# Reading a nanobody interface, swap by swap

The target is an endonuclease from Bacteroidota: MSEQQPYTVYALESESSGMLYIGFTEDVTRRLREHNAGKSKFTKGYRPWKLVYTEVVFGRKEARNREKFLKTSSGKKWLKEILKDGPIVQGIPASSADRE

The starting binder is a nanobody, numbered sequentially along its chain: QVQLVESGGGLVQAGGSLRLACIASGRTSILGVMAWFRQAPGKEREFVAAISLEGNSAYYGESVKGRFTISRDNAKNTVYLQMNRLKPEDTAVYFCAARRPFEVTVTTPSAYAFWGQGTQVTVSS

The two are predicted to dock like this:
């Protein structure tokens, strides 16, 4: 029984305003596409959005709790500190071209 | 860069217990989900367990569920694997791994960017 199903807690950054949007989902690729297609009233006025953070948690309750934390001022401050340290996915060292 | 170093492996009799540790150093602020994988001779790496960034949720492979517990102490940049009721089938090199950002898969080795050198666990009958 898979009660510990993975969820992605994510942050989007508005390219037009710099605003952060926090959510969670089982399919972040689909959800980002929905936000940028204007399917959410809150986010459509700040399009386009780019994905700037993901975090996998296990279980829906844990994902909701983490989303709630990241939406607080303390959570957003923590998130901005993590993002200030640079992009994580592009920081995987493989060659000098990737490290630029 | 992130370096991961495992410890705590060794020889133990079936039914016994062992606790592995994985200490992360370097640019640890980029770490999210961390996991243990294992590889027995002649086999592919097998997912063992993963733990969320906060350390408050975990996911286990079916063969270890109920016997192994993954935990995390972020103040020490350390992830642990408590292995109880060990079986000869648990004999393997155990690897600590840290996931790539933006990856959504958990059990696939390709989702992990950083790996330790491994620590041998041998369970004798």
């Amino acid at each position: 029984m898979s009660e510990q199903q993975p969820y992605t807690v994510y942050a989007l950054e508005s390219e037009s305003s710099g605003m952060l949007y926090i959510g969670f989902t089982e399919d972040v690729t689909r959800r980002l596409r929905e936000h940028n297609a204007g399917k959410s009233k809150f986010t459509k006025g700040y399009r386009p959005w780019k994905l700037v953070y993901t975090e996998v948690v296990f279980g829906r309750k844990e994902a909701r709790n983490r989303e709630k934390f990241l939406k607080t001022s303390s959570g957003k401050k923590w998130l901005k500190e993590i993002l200030k340290d640079g992009p994580i996915v592009q920081g995987i060292p493989a060659s000098s071209a990737d490290r630029e | 860069q992130v370096q991961l170093v495992e410890s705590g492996g060794g020889l133990v009799q079936a039914g016994g217990s062992l606790r592995l540790a994985c200490i992360a150093s370097g640019r640890t602020s980029i770490l999210g989900v961390m996991a243990w994988f294992r590889q027995a001779p002649g086999k592919e790496r097998e997912f063992v367990a993963a733990i969320s960034l906060e350390g408050n949720s975990a996911y286990y492979g079916e063969s270890v569920k109920g016997r192994f517990t993954i935990s995390r102490d972020n103040a020490k940049n350390t992830v642990y694997l408590q292995m109880n009721r060990l079986k000869p089938e648990d004999t393997a090199v155990y690897f600590c791994a840290a996931r790539r950002p933006f990856e959504v898969t958990v059990t696939t080795p390709s989702a992990y960017a950083f790996w330790g050198q491994g620590t041998q666990v041998t369970v004798s009958s």

The binder sits against the target's strand running through Val56 and Phe58. Its Val33, Ala50, Ser52, Ser57, Tyr59 and Val106 surround that phenylalanine. In CDR2, Glu54 forms a salt bridge with the target's Arg66, while in CDR3, Phe102 rests on the target's Leu51, Thr54 and Val89.

Every structure and binding effect here is computed, not measured. Each round alters the best design so far, called the reference, and is compared with it.

## Round 1: N56H + F102Q + V106Y

Do these swaps give the target a stronger partner? No, a much weaker one is predicted, with no reliable pose. Gln102 puts a polar amide where a ring met the target's Leu51 and Val89, and Tyr106 adds bulk beside its Pro6 and Phe58. Either could hurt, as could His56 in CDR2.

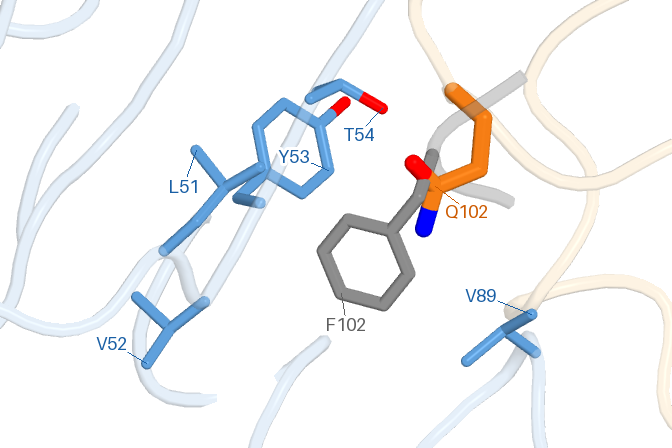
F102Q on the earlier pose near target Leu51, Thr54 and Val89, with the old side chain gray, the new one orange and target residues blue. In every panel, a dashed line is a polar contact in that particular model; a bond that most other predictions lack is treated as absent in the text.

## Round 2: S52R + P101R + F114L

What's the likely effect of this trio? Likely a large loss in binding, and the binder cannot be placed with confidence. Long, charged arginines replace compact residues that faced nonpolar target side chains: Ser52 against Val57 and Phe58, Pro101 against Val89. Leu114 also removes the ring that met the target's Ile92.

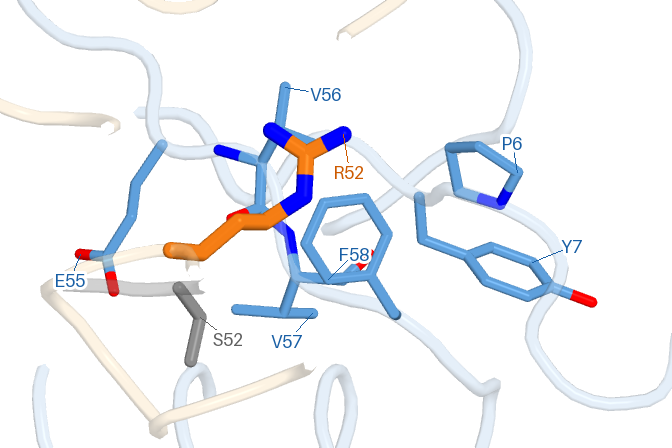
S52R, overlaid on the earlier pose, near target Val56, Val57 and Phe58.

## Round 3: A50H + P101V + F102G

How do these swaps alter the interaction? It is predicted to be greatly diminished, leaving no dependable pose. His50 may crowd the target's Phe58, Val101 loosens proline's backbone constraint, and Gly102 deletes the ring lying on the target's Leu51 and Val89.

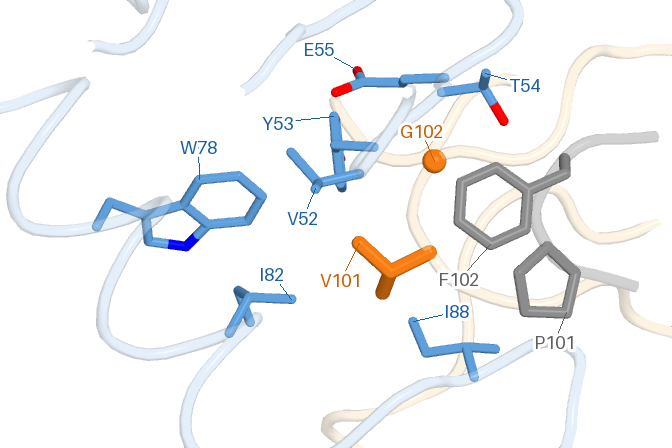
F102G and P101V on the earlier pose, near target Tyr53, Thr54 and Trp78.

## Round 4: R99V

Does R99V give better affinity than the reference has? Yes, better predicted affinity, and it becomes the reference. In CDR3, Arg99 only grazed the target's Val56, and Val99 only grazes its Gln90. The binder's Ser52 and Val106 even lose contact with target Val57 and Pro6, respectively, so the contacts do not explain the gain.

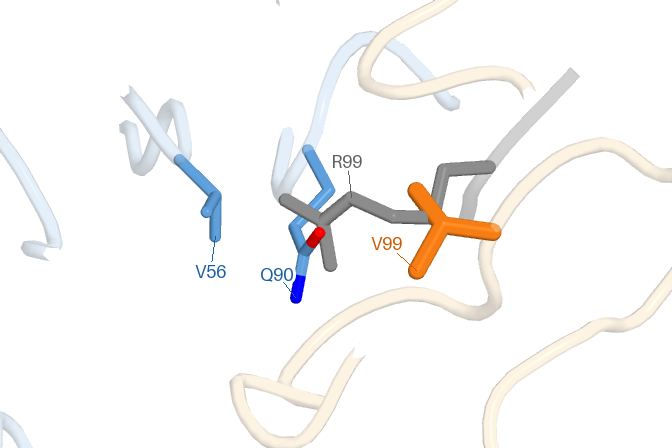
R99V with target Val56 and Gln90.

## Round 5: I30M + A50L + R100I

Would this set make a stronger partner? No, a far weaker one is expected, without a trustworthy pose. Ile30 had no stable contact to lose, but Ile100 cannot keep arginine's salt bridge to the target's Asp98. Leu50, like histidine earlier, may be too large beside the target's Phe58.

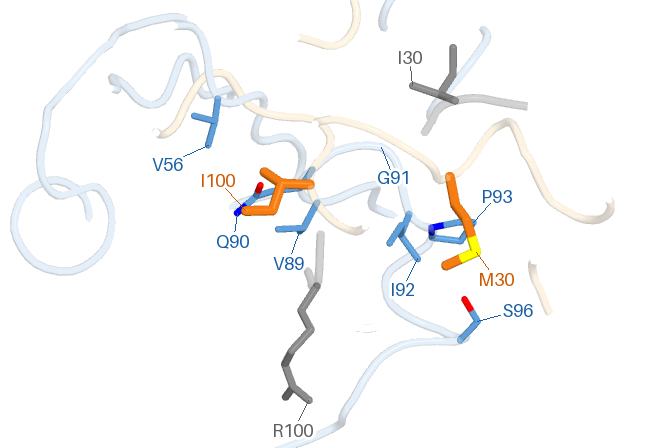
R100I and I30M on the earlier pose, near target Val89, Gln90 and Ile92.

## Round 6: S29Y + G32N + F102Y

What is likely to follow from these swaps? Likely a large gain in binding, and all three enter the reference. In CDR1, Asn32 hydrogen-bonds to the backbone of the target's Thr54 and lies against its Glu55, where glycine merely brushed Gln90. Tyr102 keeps the target's Leu51 and Val89, adds Ile92, and bonds to Thr54 through its own backbone. Tyr29 just reaches the target's Asp85.

The pose shifts, and the binder's Val33 leaves target Phe58. Hydrogen bonds along the strand plausibly help, though no swap can be credited individually.

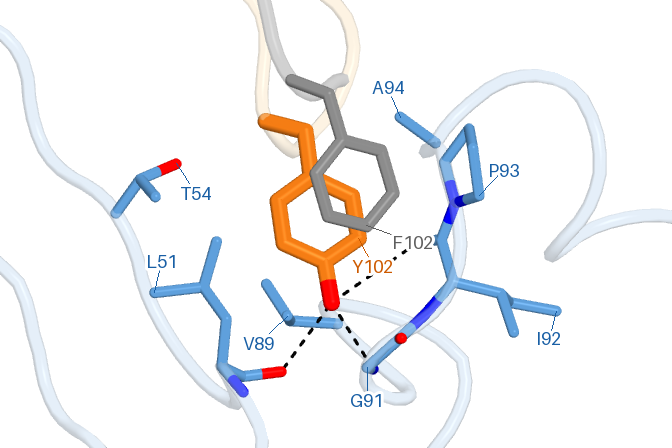
F102Y with target Leu51, Thr54, Val89 and Ile92.

## Round 7: I51Y + E103W + V104M

What do these swaps do to the interaction? The prediction has it sharply diminished. Val104 nestled against the target's Thr8 and Val56, whereas Met104 finds no lasting contact, and Tyr51 and Trp103 only skim the surface. The binder moves, gaining hydrogen bonds to the target's backbone but losing Asn32's bond to Thr54 and Leu53's hold on Glu55 and Trp78. New bonds apparently need not repay lost fit.

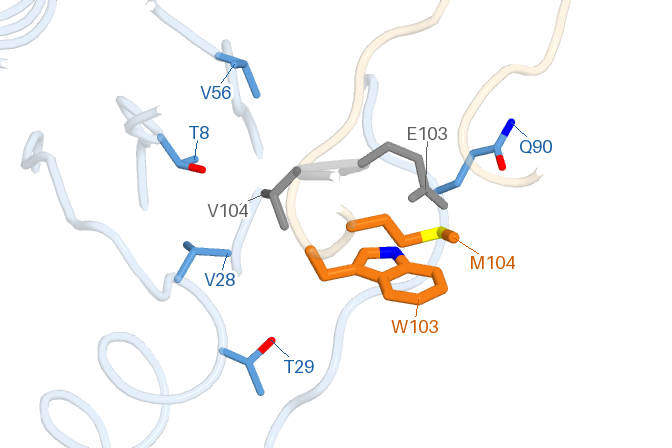
V104M and E103W with target Thr8, Thr29 and Val56.

## Round 8: Y59Q

Does Y59Q improve affinity? No, predicted affinity is about equal, and the reference stays. Gln59 lies against the target's Phe58 as tyrosine did, suggesting that this CDR2 contact needs no ring. Elsewhere, the binder's Tyr102 slips off target Val89.

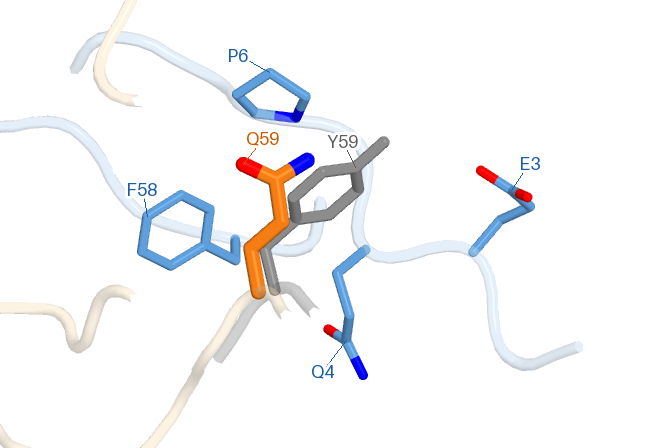
Y59Q with target Gln4, Pro6 and Phe58.

## Round 9: L53Y

Does the target get a stronger partner from L53Y? No, a much weaker one, as modelled. Tyr53 meets the same target residues as leucine, Glu55 and Trp78, but the binder's Val104 loses target Thr8. The contacts say little about so large a drop; perhaps the rigid ring seats CDR2 less well.

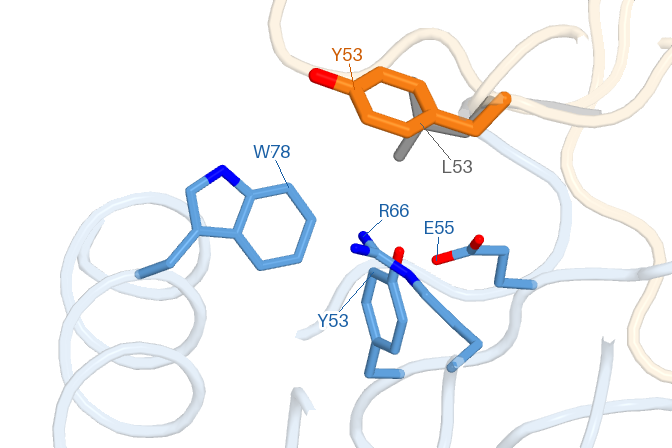
L53Y with target Glu55, Arg66 and Trp78.

## Round 10: Y29F + I30W + S57R

What effect should we expect here? Likely a steep loss in binding, with no clear pose. The two CDR1 residues were peripheral, but Ser57 hydrogen-bonded to the backbone of the target's Phe58 and fitted beside Glu62. Arginine might seem suited to that glutamate, yet it probably cannot reproduce serine's short-range bond.

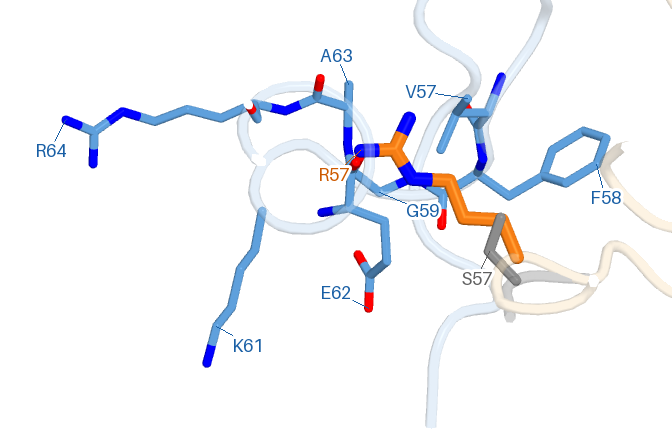
S57R on the earlier pose, near target Phe58 and Glu62.

## Round 11: S52R

How does S52R alone change the interaction? It is predicted to be greatly diminished, and the pose becomes uncertain. Ser52 sat against the target's Phe58, where there is probably little room for a long, charged chain. This swap may have been enough to account for round 2.

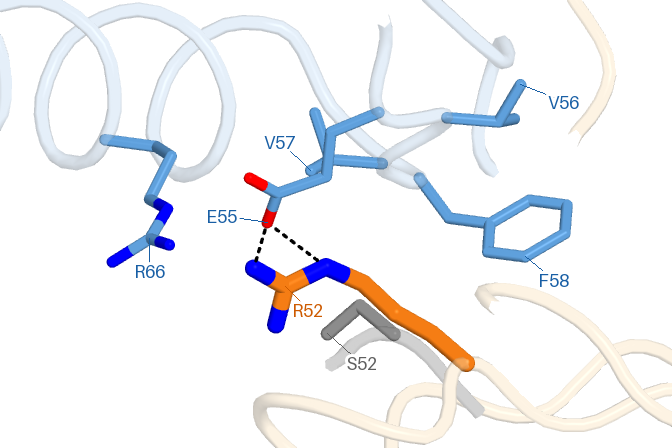
S52R with target Val56, Val57 and Phe58.

## Round 12: S52K + S57G + V104A

Is affinity better with these swaps? No, it is predicted to be far poorer, with no settled pose. Lys52 again brings length and charge to the target's Phe58. Gly57 removes the hydroxyl that bonded to that residue's backbone, and Ala104 offers less surface to target Thr8 and Val56.

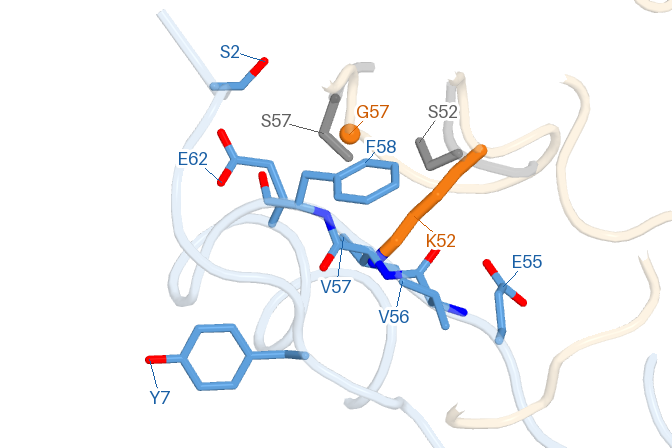
S57G and S52K on the earlier pose, near target Val57, Phe58 and Glu62.

## Round 13: V33T + Y59Q + T105N

Is this variant a stronger partner? Yes, a stronger one is predicted, and it becomes the reference with all three swaps. Thr33 touches the target's Val56 more lightly than valine, Gln59 keeps target Phe58, and position 105 makes no stable contact either way. As the pose shifts, Tyr102 leaves target Val89 and the binder's framework Lys65 gains a salt bridge to target Glu3, which may help. Y59Q alone was neutral, so the gain presumably involves the other swaps.

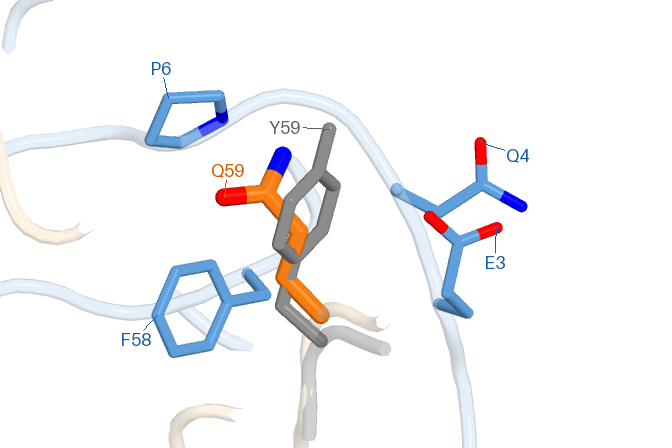
Y59Q with target Glu3, Gln4 and Phe58.

## Round 14: E54I + N56K + P101S

What's the likely result of this combination? Likely a large loss in binding. Ile54 escapes the like charge of the target's Glu55 but gives up the salt bridge to its Arg66. Lys56 only brushes target Glu62. Ser101 gains a backbone hydrogen bond to target Thr54, but the binder shifts and its Lys65 loses target Glu3. The broken charge pairs are a plausible cause.

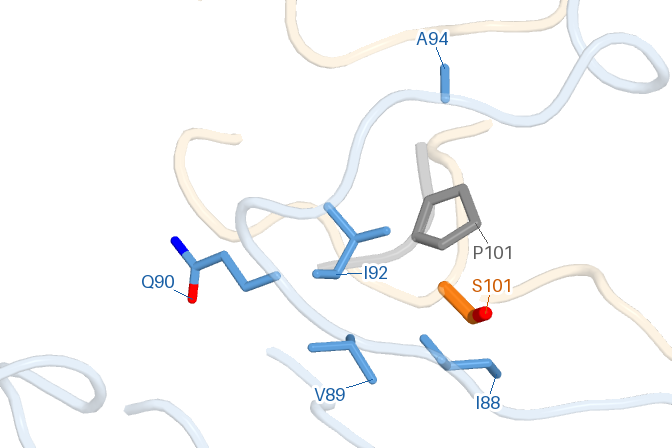
P101S with target Ile88, Val89 and Gln90.

## Round 15: S52V

How is the interaction altered by S52V? Computation shows it greatly diminished, with no credible pose. Ser52 now lay only lightly against the target's Val56, Val57 and Phe58, yet even valine is poorly tolerated. Serine's small size, its hydroxyl, or both seem to matter.

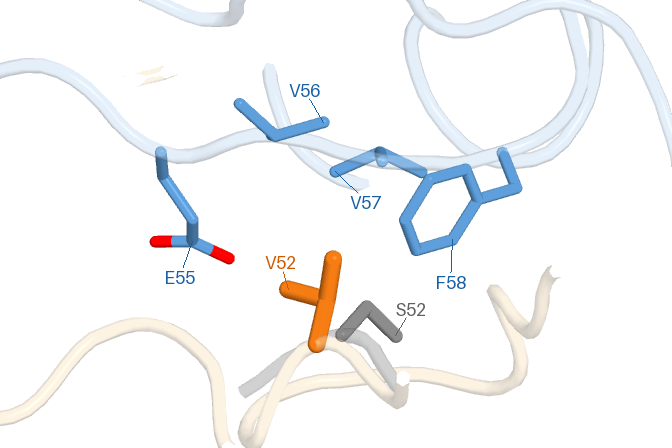
S52V on the earlier pose, near target Val56, Val57 and Phe58.

## Round 16: S110V

Does S110V raise affinity? No, it is expected to stay about equal, so the swap is not kept. Neither side chain at this CDR3 position has a steady target contact. Elsewhere, the binder's Tyr29 settles on target Asp85 while its Val104 leaves target Val56.

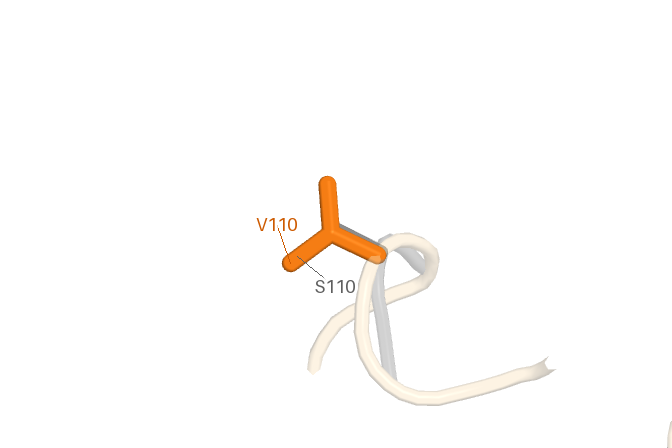
S110V, with no target residue near enough to draw.

## Round 17: N32S + T33V + V104I

Do these swaps yield a stronger partner? No, a far weaker one is predicted. The shorter Ser32 loses asparagine's hydrogen bond to the target's Thr54 backbone. Val33 regains contact with target Val56, but in the shifted pose Ile104 only grazes target Thr8, Glu26 and Val56. Even conservative swaps may disturb a close fit.

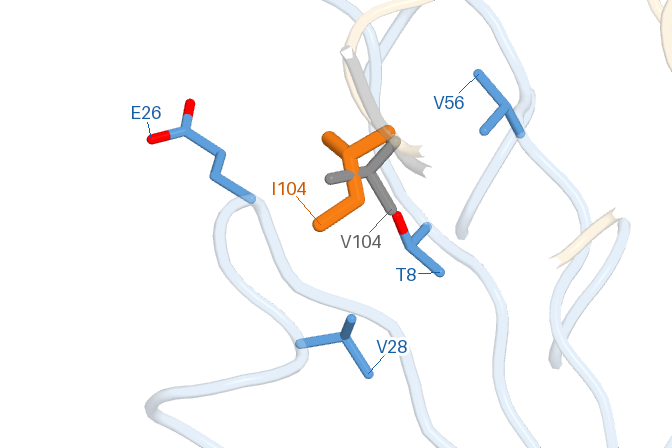
V104I with target Thr8, Glu26 and Val56.

## Round 18: R100G

What would R100G probably do? Likely cause a large loss in binding. Arg100 has no steady target contact in this reference, and Gly100 hardly reaches the target's Gln90. However, the pose shifts: the binder's Val99 gains Gln90, while Tyr102 loses target Val52 and Val104 loses target Val56. Arginine may help shape CDR3, which glycine would leave more flexible.

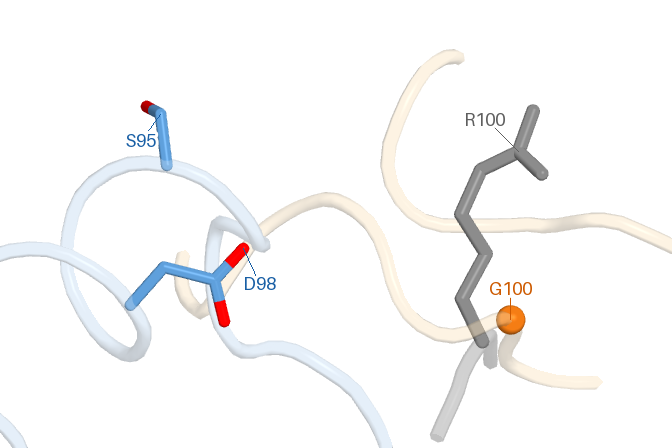
R100G with target Ser95 and Asp98.

## Round 19: T33S + S52G + N56D

How do these swaps affect the interaction? It is predicted to be severely diminished, with no reliable pose. Ser33 and Gly52 trim light contacts around the target's Val56, and Asp56 brings negative charge near its Glu62. Smaller is not evidently better at position 52, though the effects cannot be separated.

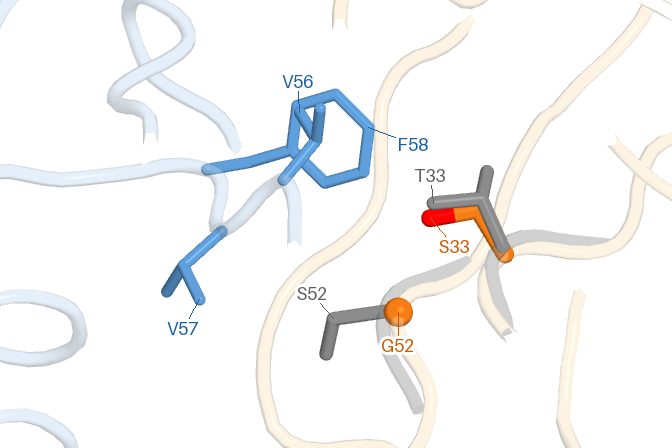
S52G and T33S on the earlier pose, near target Val56, Val57 and Phe58.

## The resulting design

The best design comes from round 13 and carries S29Y + G32N + V33T + Y59Q + R99V + F102Y + T105N. It is predicted to bind far better than the start, with a confidently modelled interface.

Its sequence is: QVQLVESGGGLVQAGGSLRLACIASGRTYILNTMAWFRQAPGKEREFVAAISLEGNSAQYGESVKGRFTISRDNAKNTVYLQMNRLKPEDTAVYFCAAVRPYEVNVTTPSAYAFWGQGTQVTVSS

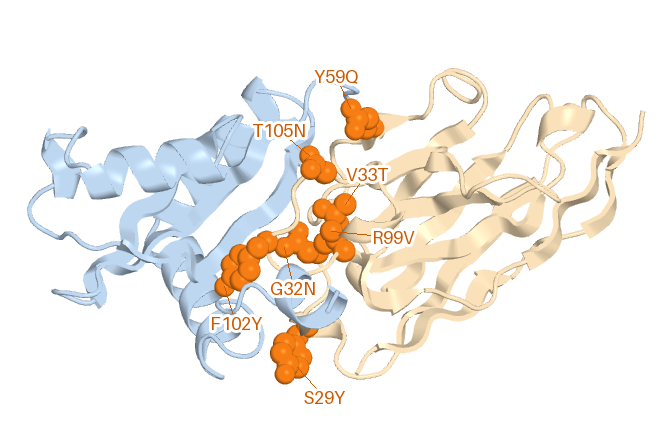
The whole final complex, with the target pale blue, the binder pale orange and side chains that differ from the start as orange spheres.

## What this target wants

The predictions favor a binder that follows the target's strand from Thr54 to Phe58, combining hydrogen bonds to its backbone with close packing. Asn32 and Ser57 supply short polar side chains for those bonds. Tyr102 bonds to Thr54 through its backbone while laying an aromatic ring on the target's Leu51 and Val52.

Compact binder residues suit the area around target Val56 and Phe58: Ala50, Ser52, Val104 and Val106. Position 59 accepts glutamine or tyrosine, while position 53 prefers leucine to tyrosine against target Trp78. At the edges, the favored design pairs binder Glu54 with target Arg66, and binder Lys65 with target Glu3.

The clearest things to avoid, each tested alone, are arginine or valine at 52, tyrosine at 53 and glycine at 100, and valine is favored over arginine at 99. Evidence from combined swaps is less certain, but it also argues against enlarging Ala50, removing the ring at 102, resizing Val104, or giving up the bonds made by Asn32, Glu54 and Ser57.